Designing a minibinder against a dodecin domain-containing protein

The target, from Euzebyales: MAVLNSIELQGVSETGWREAANEALSEAGRTLRHIRRMDVLGTSAAVGSDGAVTEYRAQVRLTFEVETAHEREGRAGATPQGRPPRAGR

The starting binder, 80 residues long: SKEERLKDRLAGFLATSSPESKKLAKDFLKEYKKNGGKDPLKAARKVVEKGRKENEKKGSPALQIHINSLERFIKRLEAQ

A model of the two together, with the target as the first chain:
Amino acid sequence: MAVLNSIELQGVSETGWREAANEALSEAGRTLRHIRRMDVLGTSAAVGSDGAVTEYRAQVRLTFEVETAHEREGRAGATPQGRPPRAGR
Amino acid sequence: SKEERLKDRLAGFLATSSPESKKLAKDFLKEYKKNGGKDPLKAARKVVEKGRKENEKKGSPALQIHINSLERFIKRLEAQ
């Protein structure tokens, strides 16, 4: 059985808020497996002296599955006769 | 000043509700104060260095993500 957990972080982009949120998701995905949900909690932007946006920011909450040791064992070698796999992906 | 603005941007980047962000923000201000309130990018890089060393023992994926995210932000600021 998978346990859900979450992390909040901020992403940034010169292009837009969607890109800022995706930057955060990409960064988290380098470490986390099975990210299932992204909630955009807020957006902001740095504005330069000419009035143009210089940096888009998105604060996100990413929800992901934490694989248990039993699920890891089941995936690695379980068969119906032995240790059944558990759904947790 | 330019340094004060950089310090504020770094503190703002870390201002989320997560425990990892709060830890890094606290560590950043500590390093910045240790530097005499100067060179916030140097202070932030020290936080990354120390945080990585600490996480070698702890093995926290969440802390690793926050440290990596901070380092990418530092690099973005250095390129401006």

The site spans a target helix carrying E23, E27 and T31 and the neighbouring strands, where nonpolar I7, L9 and V12 lie among polar E8, Q10, E55 and R57. The binder meets it with helix 1, the following loop and helix 4. Every structure and binding change here is a model's prediction, not an experimental observation.

Each step mutates the reference, meaning the best design so far, and is compared with it. Target residues are always labelled as such; all others belong to the binder.

Q: What does N68Y do to the starting design?

A: Predicted binding is reduced. N68, on helix 4, only grazes target E27 and T31, and with tyrosine the model finds no reliable placement for the binder. A bulky ring may fit poorly against this polar patch. The mutation is dropped.

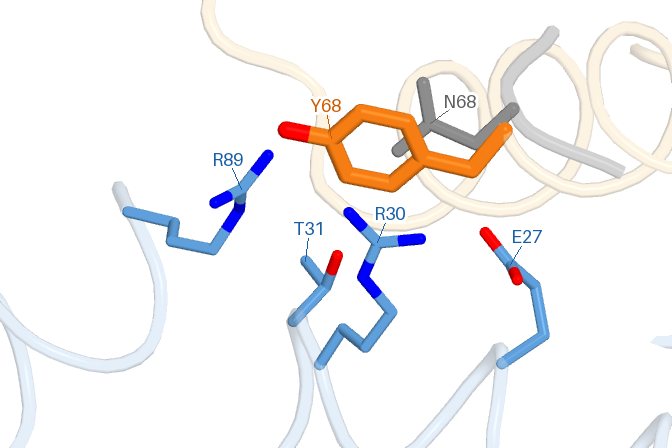
N68Y near target E27, R30, T31 and R89, with the old side chain in gray, the new one in orange and target residues in blue. Throughout, dashed lines are the polar contacts of just the one model drawn; the discussion ignores those that don't recur across predictions.

Q: What happens with S18R?

A: Predicted binding is greatly reduced, and the reference stands. The loop residue S18 lightly touches target E8. Arginine might seem a natural partner for that glutamate, but no trustworthy complex emerges. Perhaps the loop has room only for a small side chain.

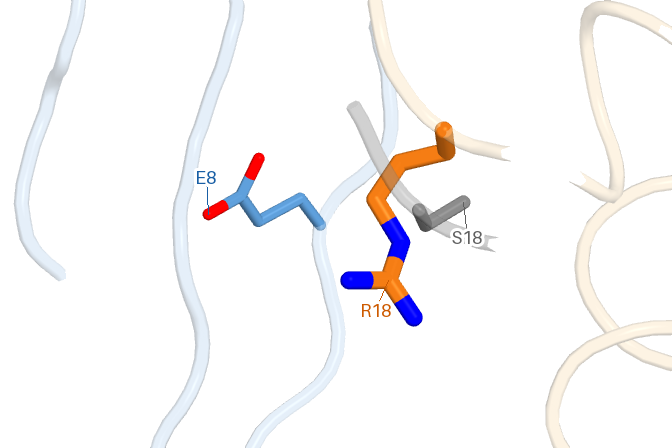
S18R beside target E8.

Q: How does R9L + N68L fare?

A: The pair reduces predicted binding and is discarded. R9, on helix 1, forms a salt bridge with target E55 while lying near the like charge of target R57. Leucine cannot make that bridge, and a leucine at 68 offers nothing polar to target E27 or T31. The binder's placement becomes uncertain, and either mutation could be responsible.

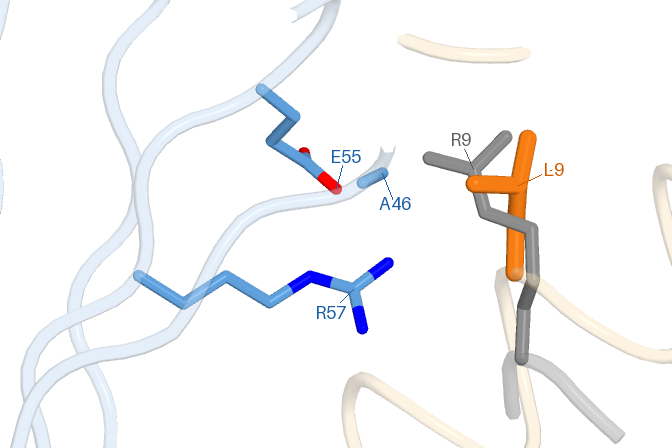
R9L with target A46, E55 and R57.

Q: What is the effect of S60D?

A: Predicted binding is improved, so this becomes the reference. Neither serine nor aspartate makes a lasting target contact from this loop position, and the contacts do not explain the gain. Aspartate just ahead of a helix can stabilize its first turn, which might apply to helix 4.

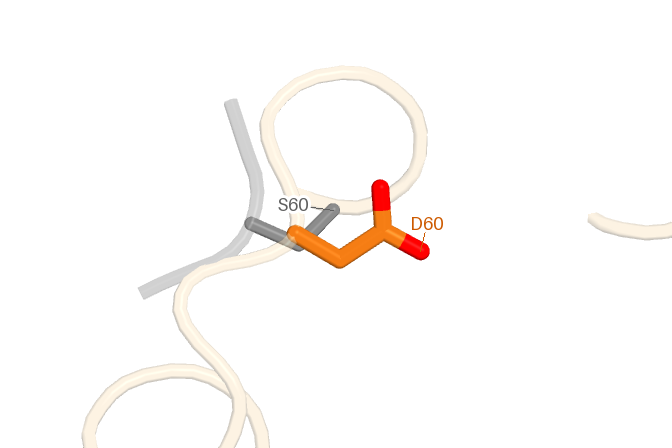
S60D, with no target residue close enough to draw.

Q: What comes of A62Y + S69L + F73L?

A: Together they improve predicted binding, and all three are carried forward. All sit on helix 4. A62 hardly reaches target I7, whereas Y62 rests against target I7, L32, F64, R83 and R89. S69 lies against target E27, and L69 extends that contact to target L9, E23 and A24. L73 only brushes target V12 and E55, which F73 packed against.

The binder also shifts: S18 gains a hydrogen bond to the backbone of target E8, N68 gains one to target E27, and I65 leaves target I7. Burying more nonpolar surface at 62 and 69 is a plausible reason for the gain, though no mutation is tested alone.

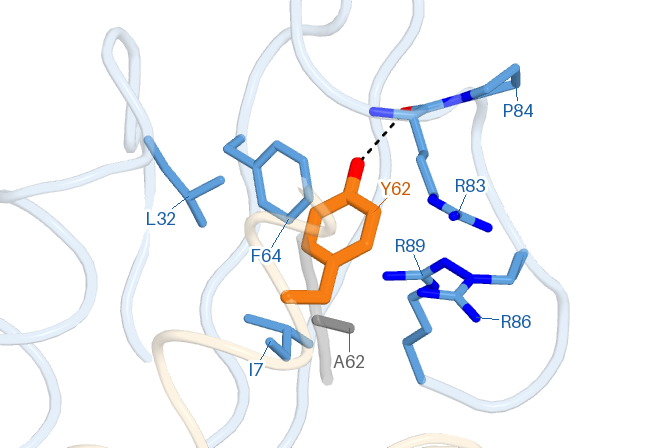
A62Y among target I7, L32, F64, R83, P84, R86 and R89.

Q: Where does F13L + L69M + Q80E lead?

A: It leads to greatly reduced predicted binding and is set aside. On helix 1, F13 covers target Q10 and V12, but leucine keeps only the first. M69 retains target A24 and E27 while losing target L9 and E23. At the binder's end, Q80 skims target E55, whereas E80 lies near the like charge of target E14. Thinner packing and repulsion could both contribute, despite new contacts from G12 and I65.

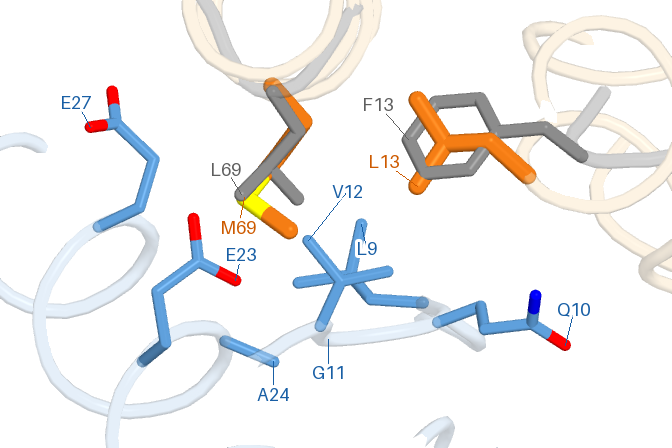
L69M and F13L with target L9, Q10, G11, V12, E23, A24 and E27.

Q: What about D8N + Q64K?

A: Predicted binding is improved, and both join the reference. Position 8, on helix 1, has no stable target contact before or after. On helix 4, K64 just reaches target T31, which Q64 did not. Elsewhere, E20 gains a salt bridge with target R83. That bridge or the binder's more positive charge may help, but the mutated residues' own contacts explain little.

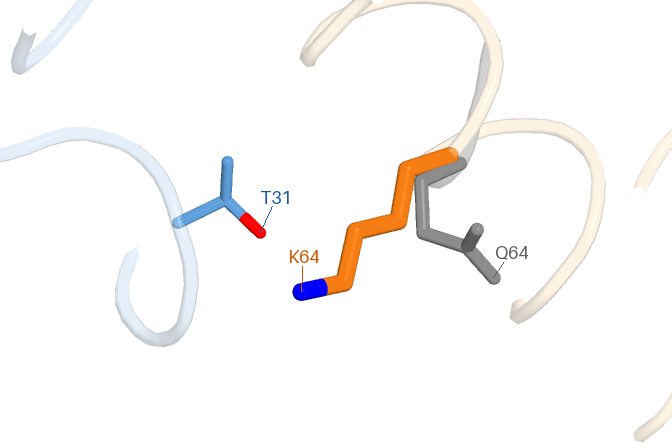
Q64K beside target T31.

Q: What does L6I + A25R + K26R do?

A: This set reduces predicted binding and is not kept. Position 6 on helix 1 and positions 25 and 26 on helix 2 make no steady target contact in either form. Yet R9 loses a hydrogen bond to target Q10 while gaining packing on target E55, E20 loses its bridge to target R83, and R72 stops packing against target E23. The effect is probably indirect, perhaps through how the binder's helices fit together.

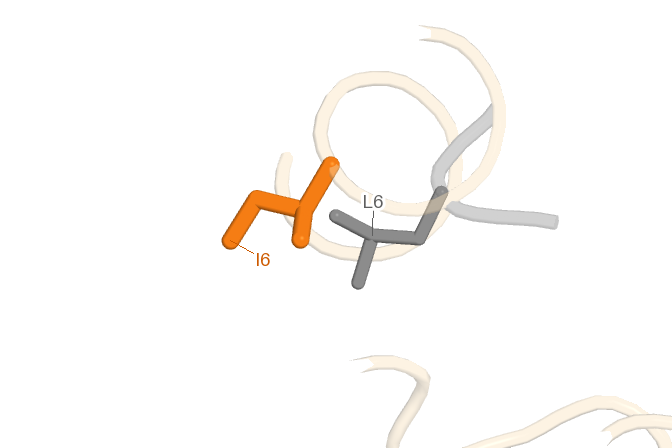
L6I, with no target residue near enough to show.

Q: How does E20M + D60N + R76E turn out?

A: Predicted binding is sharply reduced, so the reference stays. E20, on helix 2, pairs with target R83 and R86, while methionine holds no contact. R76, on helix 4, lies against target V12 and bridges to target E14; glutamate instead sits near the acidic target E23 and E55. N60 removes the charge introduced earlier and still stays clear of the target. Lost charge pairs and added repulsion are likely causes, though their shares are unknown.

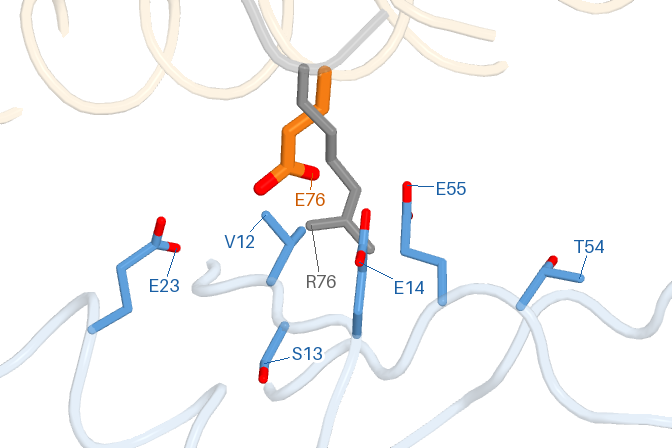
R76E with target V12, S13, E14, E23, T54 and E55.

Q: What follows from G12D + K30R + N35L?

A: The three improve predicted binding and form the new reference. G12, on helix 1, grazes target Q10, and aspartate also lightly touches target R57. Positions 30 and 35, on helix 2, remain out of contact, and F13 loses its packing on target V12. A weak attraction to target R57 or steadier binder helices could help, but the contacts leave the cause open.

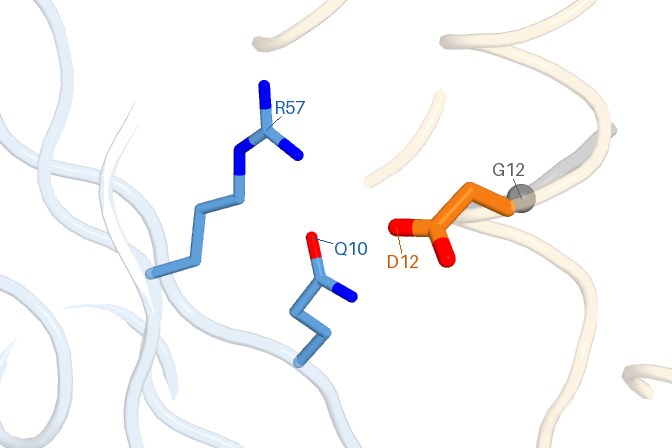
G12D beside target Q10 and R57.

Q: What is the result of P61S?

A: Predicted binding is essentially unchanged, and proline is retained. Either residue, at the start of helix 4, barely meets target T31. F13 regains target V12, T16 hydrogen-bonds to the backbone of target E8, and Y62 hydrogen-bonds to target N5. Extra contacts in a model need not mean stronger predicted binding.

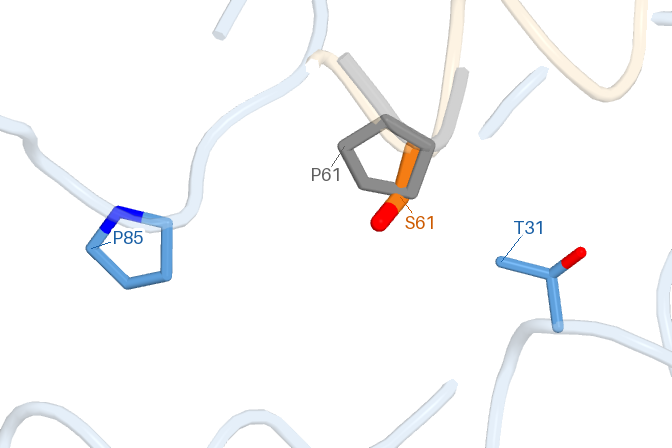
P61S near target T31 and P85.

Q: What happens with F13M + L69F + R76G?

A: Predicted binding is greatly reduced, and none is kept. In the reference, F13 rests on target Q10, L69 on target L9, E23, A24 and E27, and R76 on target V12. The mutant has no dependable docking. Phenylalanine may crowd the space that leucine fills, methionine lacks a flat ring, and glycine both removes a side chain and can loosen a helix. Any of these could matter.

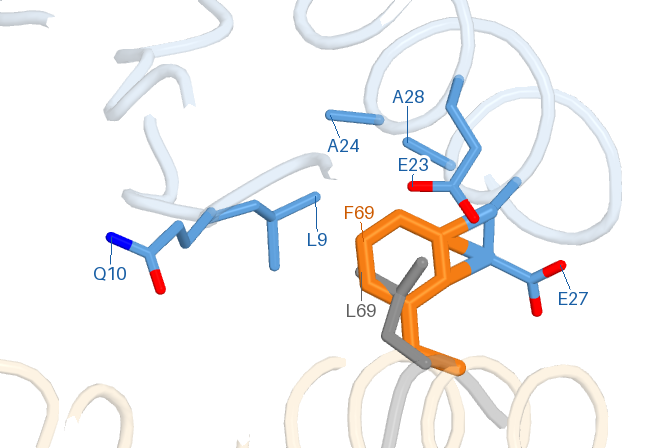
L69F with target L9, Q10, E23, A24, E27 and A28.

Q: How does F13L + K64G + R72E compare?

A: Its predicted binding is much reduced, so it is dropped. L13 trades packing on target Q10 for a backbone hydrogen bond to it and packing on target R57. G64 gives up the light touch on target T31. R72, on helix 4, lies near the like charge of target R30, but reversing its charge leaves only a glancing contact with acidic target E23. R9 and S18 lose their hydrogen bonds, although Y62 and H66 gain others. The loss cannot be assigned to one mutation.

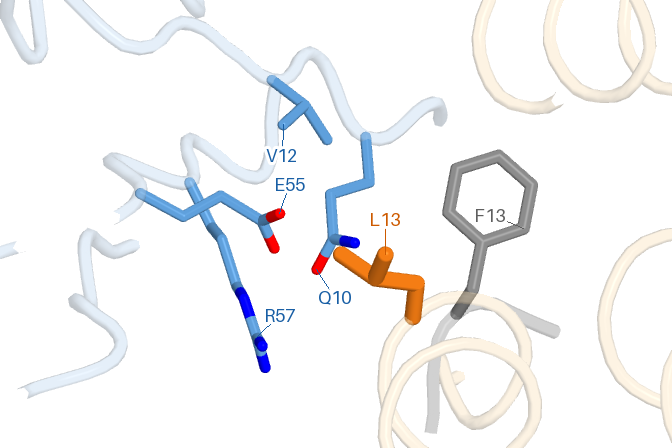
F13L with target Q10, V12, E55 and R57.

Q: What does R9Q do?

A: This single mutation greatly reduces predicted binding, and arginine stays. R9 bridges to target E55, hydrogen-bonds to target Q10 and packs against target R57. Shorter, neutral glutamine only skims target A46, E55 and R57, and new backbone hydrogen bonds from D12 and F13 to target Q10 do not compensate. Arginine's reach and charge seem to outweigh any repulsion from target R57, consistent with the step containing R9L.

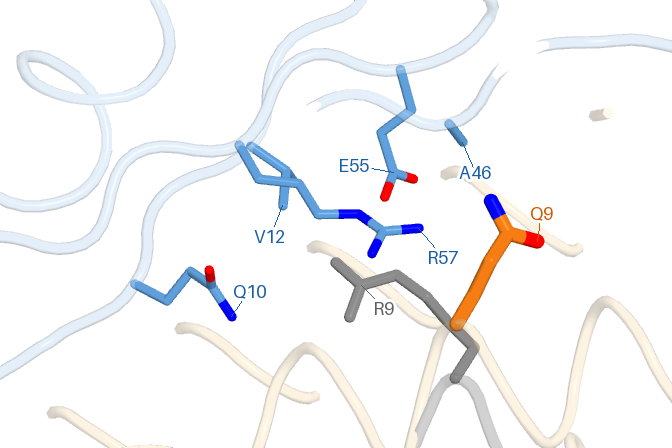
R9Q with target Q10, V12, A46, E55 and R57.

Q: What is the effect of L73R?

A: Predicted binding is reduced, and leucine remains. L73 scarcely touches target E55. Arginine forms a salt bridge with it but also approaches target R57. Meanwhile R9 loses its hydrogen bond to target Q10 and its packing on target R57, and L69 loses target A24. A second arginine here may crowd the first.

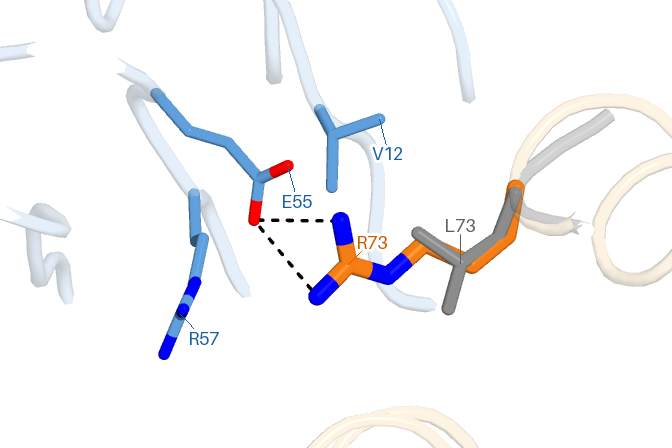
L73R with target V12, E55 and R57.

Q: What comes of S18I + E20Q?

A: The pair is discarded because predicted binding is reduced. S18 hydrogen-bonds to the backbone of target E8, while isoleucine instead packs on target I7. Q20 loses the salt bridge that E20 makes with target R86. The new nonpolar contact apparently does not repay these polar losses, which echo the steps containing S18R and E20M.

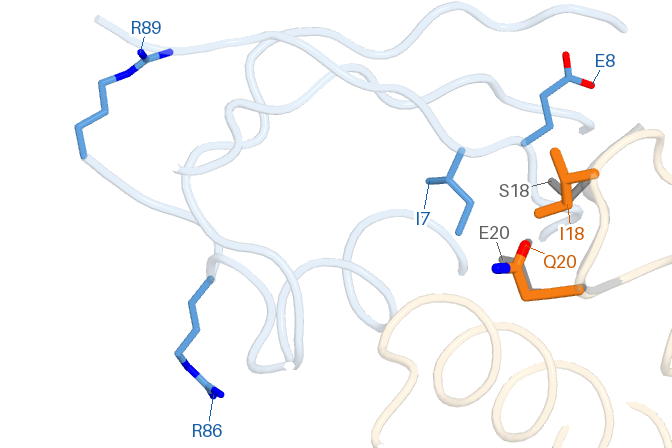
S18I and E20Q with target I7, E8, R86 and R89.

The best design overall carries D8N + G12D + K30R + N35L + S60D + A62Y + Q64K + S69L + F73L. Its predicted binding is greatly improved over the start, and its interface is modelled with confidence.

Its sequence: SKEERLKNRLADFLATSSPESKKLAKDFLREYKKLGGKDPLKAARKVVEKGRKENEKKGDPYLKIHINLLERLIKRLEAQ

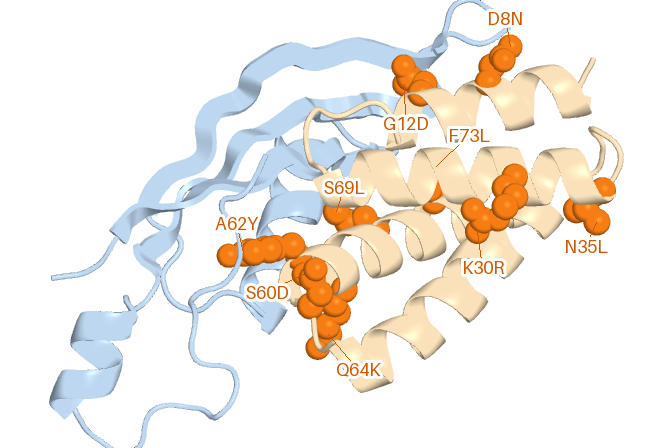
The final complex, with the target in pale blue, the binder in pale orange and side chains that differ from the start as orange spheres.

Against this target, the predictions favor nonpolar packing from helix 4: an aromatic Y62 against target I7, L32 and F64, I65 against target L9, A28, T31 and L32, and a leucine at 69 against target L9 and A24. Around that core they favor a long, positive R9 reaching target E55 and Q10, a small S18 bonding to the backbone of target E8, and a compact, polar N68 facing target E27. Aromatic F13 on target Q10, acidic E20 by target R86, and arginines at 72 and 76 also look worth keeping, although these are only changed in combination. Aspartate at 60 is favored without touching the target.

The predictions argue against bulky side chains at 18 and 68, a neutral residue at 9, and arginine at 73. Less certainly, they disfavor replacing L69 with methionine or phenylalanine, and placing glutamate at 72, 76 or 80, near the target's acidic residues.